Q: What is the target, and where does the binder sit on it?

A: The target is ribose 5-phosphate isomerase B. The binder, a nanobody, is modelled against a largely helical surface and its neighbouring loops. All structures and binding effects here are computed, not measured.

Q: The target sequence is: MKIFIGSDHAGFGVKGELIEYLKSLPYEAFDCGPYEYNHEDDYPDFISQVAREVSNDPLNSRGIILGFSGQGEAMVANRFPNVRCAVFYGGTKHILTLSREHNDANMLSIGAHFVTTQEAKQAVELWLHTDFTNEERHIRRIKKIEQYD

The starting nanobody is: EVQLVESGGGLVQPGGSLRLSCAASGFTISKAYMSWVRQAPGKGLEWIGRILLSGDAVYNPSLKSLVTISRDNSKNTLYLQMNSLRAEDTATYYCAKESKGVGPSESGLSGLDYWGQGTTVTVSS

Structure prediction before any mutation:
């Protein structure tokens, strides 16, 4: 499983911590930038790189993207075919489990200003280890989403 | 050295509940991925679920409503709570430790390198 990760300036610090965390585990992690802090950067420039990689290989890749609230990043990601991006900005972790079990989400957008670094690590861990259930009703609904690609 | 000792098995009535324990030594349980696995008589191994480093658990979907995995880090002990037990839940129950993390595409049995001796649960009416 290849894991692509990207952010804007708002997610830069948490992205760095997540990369170190993922590399301490048996994951193949790829940093799509930014590689230096720039308070004036624009999230589509980096998020699109993550979304493109997942779009091209949705079964064998995952994307983790970080911004202020995570909302704009998810909007960018979901413009790419075969991408299903969920958002997490704190609250119940059950939403992470559901995004995998029901929606086969292949990208996770994290609102870095609404979670601690530890919460972000725990969210990513839970999300990556939760399997899609492969129930017919979920598969059918996902295929309908793909009609809009 | 890594050691895992399961306990809490025994005879229980259908509809009953049981909590199994797995006492771990030789490593810090909060820094390891651990699983519960069972084997019914004459059957293969069935993965029940895994506890994550955070303490969250992921489960075999067919068992999710019947089981809860937890741990007590101060006692270095993993738990399996089972409710509404049925005759088909009769099995030997094992705890197991991974030597490496396993990717999300696995059945949950891959990479379980250290196993306990098991504890037997019999559900009989």

Numbering each chain sequentially, without an antibody scheme, what touches what?

A: The binder's Tyr33 in CDR1 and Leu52, Leu53, Ser54 and Val58 in CDR2 gather around target Glu125 and His129. Binder Asp56 and framework Lys64 form salt bridges with target Lys93 and Glu101, respectively, while CDR3 reaches target Leu128 and His129. Each trial is compared with the parent sequence, the best design up to that point.

Q: What does Y33W/L52K do?

A: It is predicted to destabilize the complex severely. Binder Tyr33 hydrogen-bonds to target Glu125, and both it and Leu52 rest against Glu125 and His129. The variant has no reliable pose. Extra bulk or a buried charge could be responsible, but the edits cannot be separated.

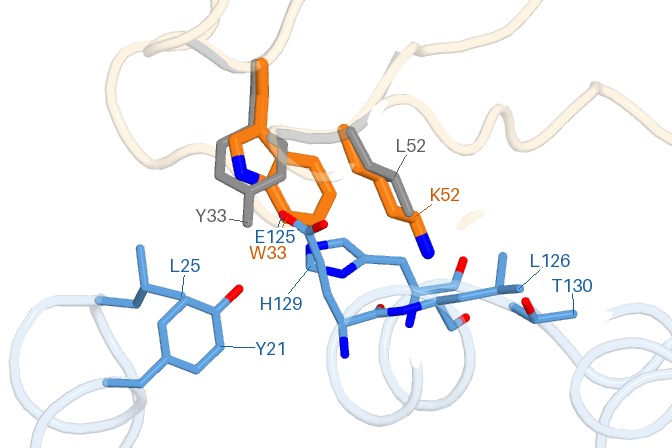
Y33W/L52K on the parent's pose near target Glu125, Leu126 and His129, with old side chains gray, new ones orange and target residues blue. Throughout, dashed lines are the polar contacts of just the one model drawn; the text counts only contacts that most of the models share.

Q: And G101K/E106S, in CDR3?

A: This is a better predicted binder and becomes the parent sequence. Binder position 101 grazes target Pro26 before and after, position 106 loses a faint contact with target Asp131, and binder Pro104 gains packing against target Tyr27. Removing a negative charge near Asp131 may help, though neither edit can be credited alone.

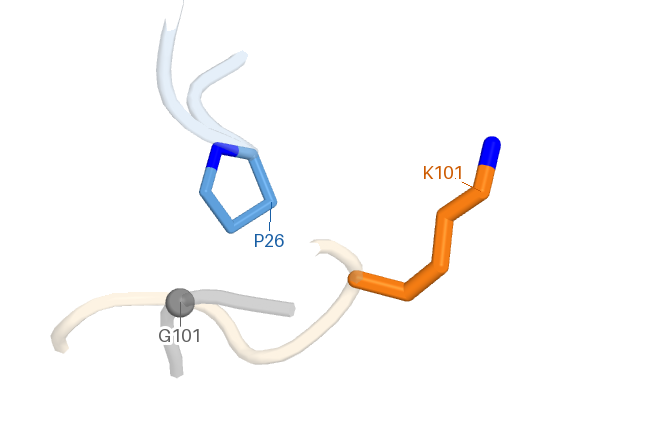
G101K beside target Pro26, with the old binder laid onto the new pose.

Q: What about R50K, in CDR2?

A: The edit is predicted to stabilize the complex and is carried forward. Arginine only brushes target His129, whereas lysine hydrogen-bonds to it, and binder Ser107 gains a hydrogen bond to target Asp131. The slimmer side chain perhaps positions its donor more easily.

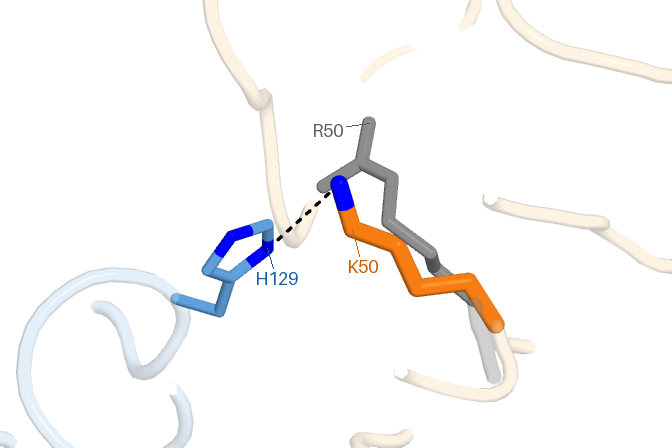
R50K next to target His129.

Q: How does L53N fare?

A: It gives a poorer predicted binder. The backbone hydrogen bond to target Glu125 survives, but leucine's packing against that residue disappears. A small polar amide probably covers the glutamate's carbon stem less well.

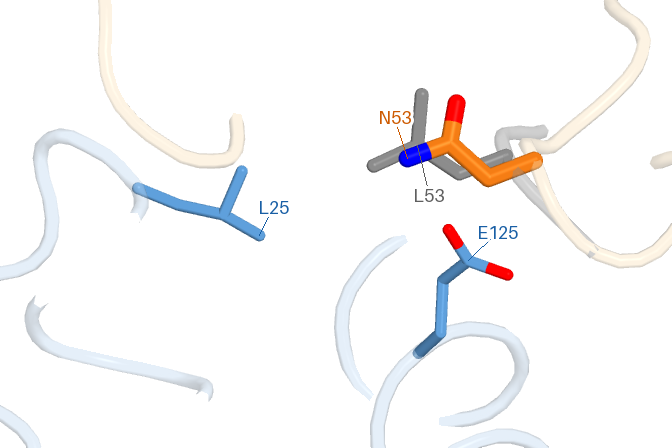
L53N with target Leu25 and Glu125.

Q: What happens with Y33F?

A: Destabilization of the complex is predicted. The ring still lies against target His129, but both the hydrogen bond and the packing with target Glu125 go. Since only the hydroxyl is removed, it appears to hold the ring in place in this parent.

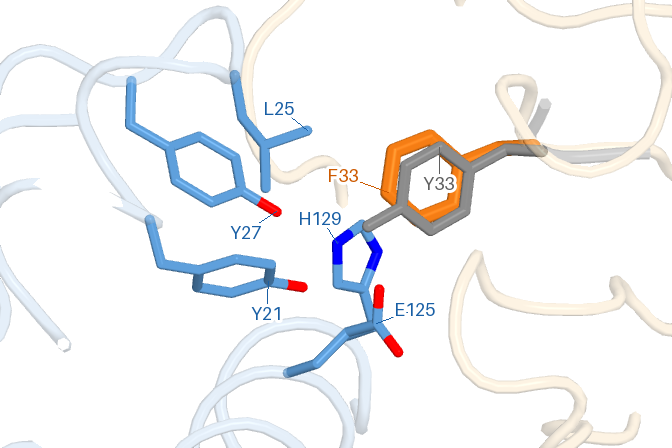
Y33F among target Tyr27, Glu125 and His129.

Q: And K100I/S107K, in CDR3?

A: The pair makes a far poorer predicted binder. Position 100 stays in marginal contact with target Pro26. Binder Lys107 trades serine's hydrogen bonds to target Asp131 for packing and a salt bridge. That exchange looks reasonable, so the contacts do not explain so large a loss.

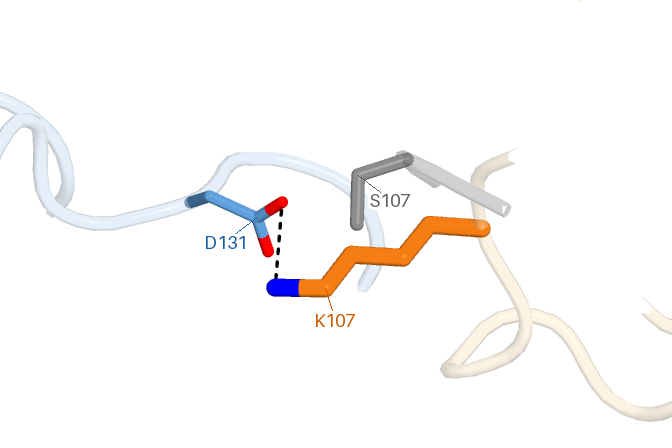
S107K by target Asp131, with the old binder laid onto the new pose.

Q: What is the effect of L53Y?

A: It is predicted to destabilize the complex. Tyrosine keeps the backbone hydrogen bond to target Glu125 but leans on target Leu25 instead of packing against the glutamate. The larger ring may fit this spot less neatly than leucine.

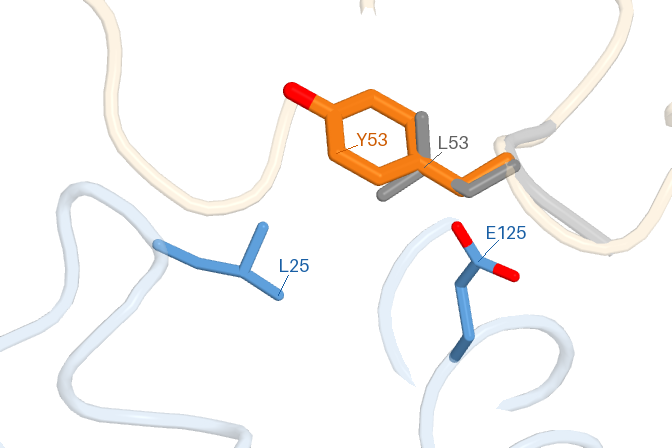
L53Y alongside target Leu25 and Glu125.

Q: How about K100F?

A: A large destabilization is predicted, and the variant cannot be placed with confidence. Binder Lys100 hardly meets target Pro26, so direct contacts offer little explanation. Both trials that make this position hydrophobic fare badly, hinting that lysine supports the loop's shape or its exposure to water.

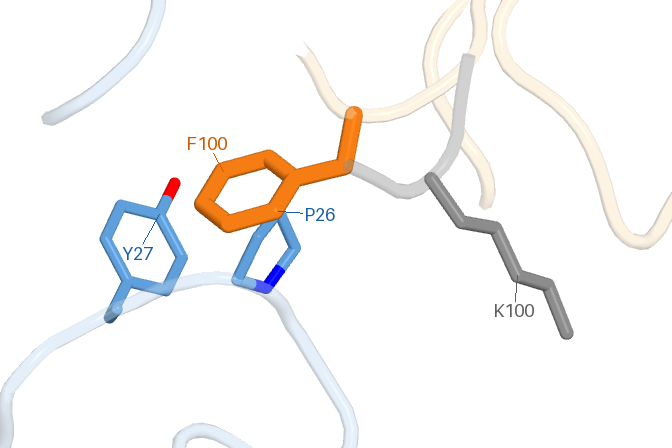
K100F on the parent's pose, near target Pro26 and Tyr27.

Q: What does L53R give?

A: A poorer predicted binder. Arginine might be expected to pair with target Glu125, yet it only skims that residue and target Leu25, losing leucine's packing and backbone hydrogen bond. Opposite charge seems to count for little without suitable geometry.

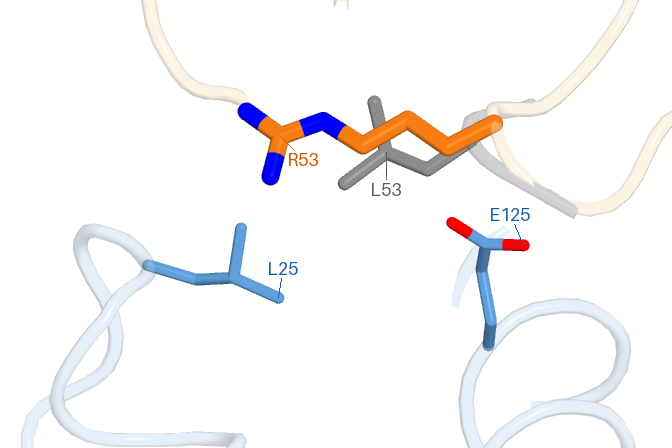
L53R near target Leu25 and Glu125.

Q: And S106T, in CDR3?

A: Predicted stability is essentially unchanged, so the parent sequence keeps serine. Serine lightly touches target His129 and Asp131, and threonine only His129. An added methyl group probably matters little at the edge of the interface.

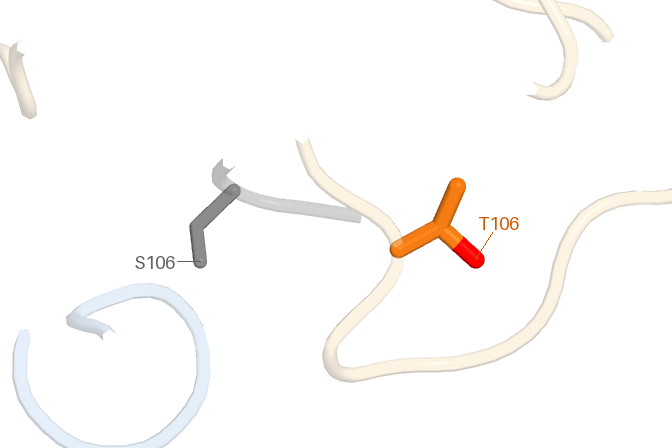
S106T with the old binder laid onto the new pose and no target residue close enough to draw.

Q: What follows from S54N, in CDR2?

A: It is predicted to destabilize the complex greatly. Binder Ser54 sits against target Gln122 and hydrogen-bonds to target Glu125 through both backbone and side chain. With asparagine, no dependable pose emerges. Its amide may be unable to satisfy its own hydrogen-bonding needs here.

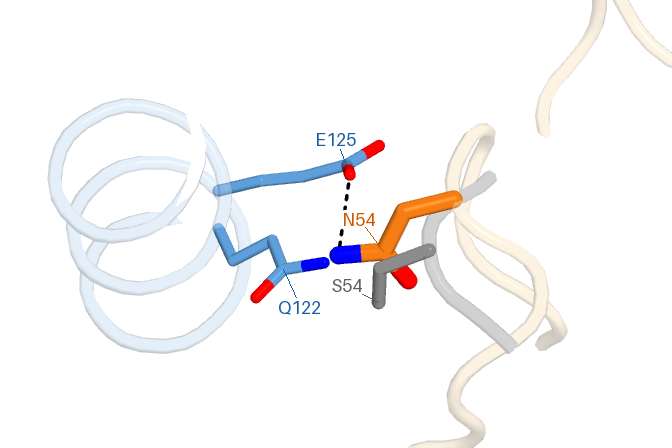
S54N with target Gln122 and Glu125.

Q: How does Y33S compare?

A: It is a much poorer predicted binder, with no trustworthy pose. Serine retains a hydroxyl, but presumably cannot reach target Glu125 as tyrosine does, and it has no ring to lay against target His129.

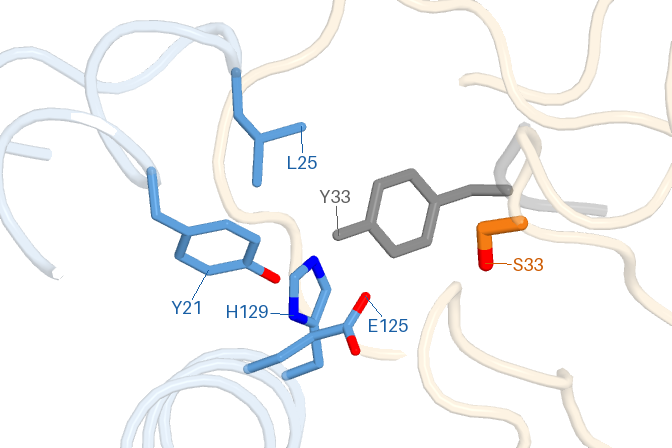
Y33S amid target Tyr21, Leu25, Glu125 and His129.

Q: What about Y33R/S54R?

A: Together they are predicted to destabilize the complex sharply. Both original residues hydrogen-bond to target Glu125, while the variant's placement is uncertain. Two long, charged side chains may crowd the glutamate, though either edit could dominate.

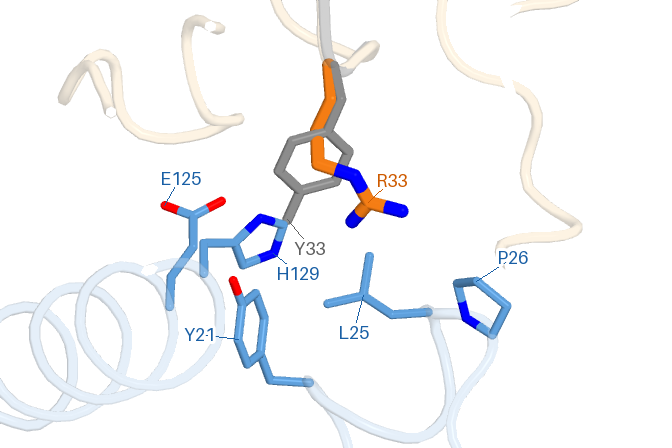
Y33R on the parent's pose, near target Pro26, Glu125 and His129.

Q: And L52F/G103D, spanning CDR2 and CDR3?

A: The result is a far poorer predicted binder that finds no convincing pose. In the parent, binder Leu52 nestles against target Glu125, Leu126 and His129, and Gly103 just reaches target Pro26. Phenylalanine may be too bulky, or the loop may need glycine's flexibility; this trial cannot say which.

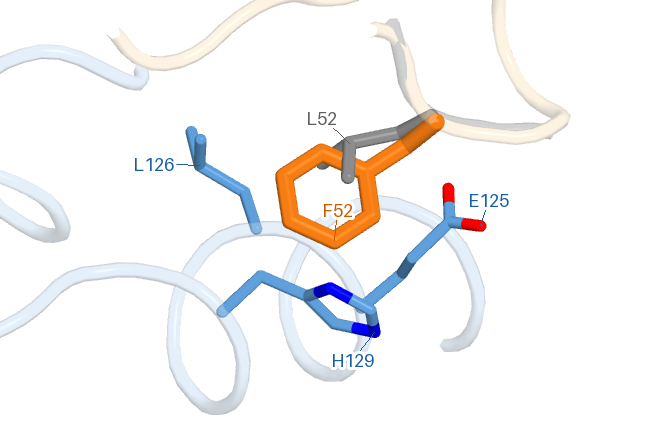
L52F on the parent's pose, by target Glu125, Leu126 and His129.

Q: What does L53T do?

A: Threonine is predicted to destabilize the complex. It keeps the backbone hydrogen bond to target Glu125 and adds one from its side chain, but gives up leucine's packing. As with the other replacements here, that nonpolar fit seems to be worth more than what replaces it.

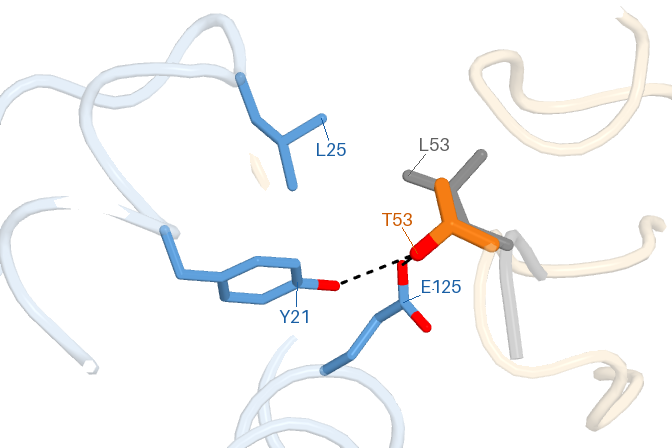
L53T with target Tyr21, Leu25 and Glu125.

Q: How does S54L fare?

A: It is predicted to stabilize the complex and is kept. Leucine loses serine's side-chain hydrogen bond but packs against target Tyr21, Lys121, Gln122 and Glu125, with backbone hydrogen bonds to the last two. Binder Asp56 gains packing with target Lys93 and Leu126, while binder Tyr33 loses its hold on Glu125. Leucine likely fills a patch formed by a ring and the carbon stems of polar residues, which would suit the similarly sized but polar asparagine poorly.

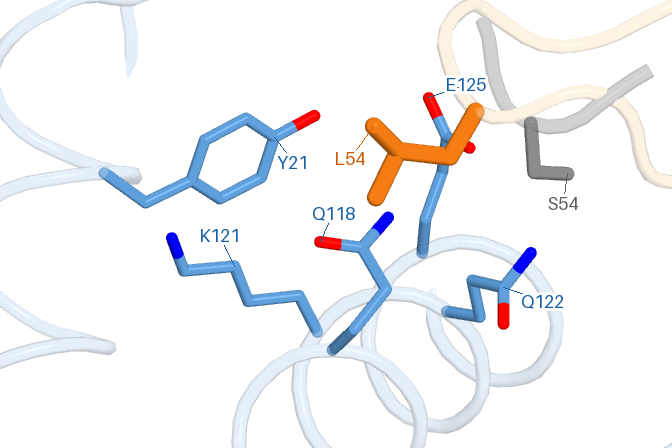
S54L among target Tyr21, Lys121, Gln122 and Glu125.

Q: Which design is best overall?

A: The one carrying R50K/S54L/G101K/E106S. It is a far better predicted binder than the start, although confidence in its modelled interface is only moderate. Its sequence is: EVQLVESGGGLVQPGGSLRLSCAASGFTISKAYMSWVRQAPGKGLEWIGKILLLGDAVYNPSLKSLVTISRDNSKNTLYLQMNSLRAEDTATYYCAKESKKVGPSSSGLSGLDYWGQGTTVTVSS

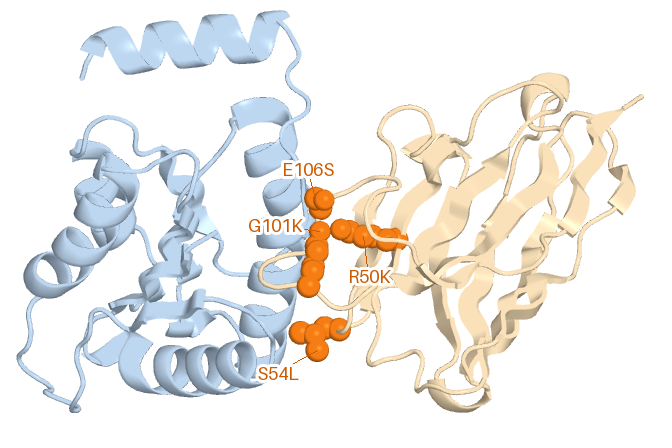
The whole final complex, with the target pale blue, the binder pale orange and side chains that differ from the start as orange spheres.

Q: What does this target want from a binder?

A: The predictions favor aliphatic packing and backbone hydrogen bonds around target Glu125, supplied by binder leucines at 52, 53 and 54; in the final model, Leu53 rests on target Leu25. They favor tyrosine at binder position 33, which ends up hydrogen-bonded to target Tyr27 and His129, and lysine over arginine at 50. Binder Asp56 and Lys64 retain their salt bridges to target Lys93 and Glu101. In CDR3, Gly103 bonds backbone to backbone with target Pro26, Pro104 lies against target Met1, Tyr27, Leu128 and His129, and Ser107 hydrogen-bonds to target Asp131.

On the binder, the predictions disfavor polar, charged or aromatic replacements at 53, asparagine at 54, loss of the ring or hydroxyl at 33, and phenylalanine at 100. Every trial placing a positive charge at 33, 52, 53 or 54 gives a poorer predicted binder, which suggests covering target Glu125 closely instead of chasing its charge.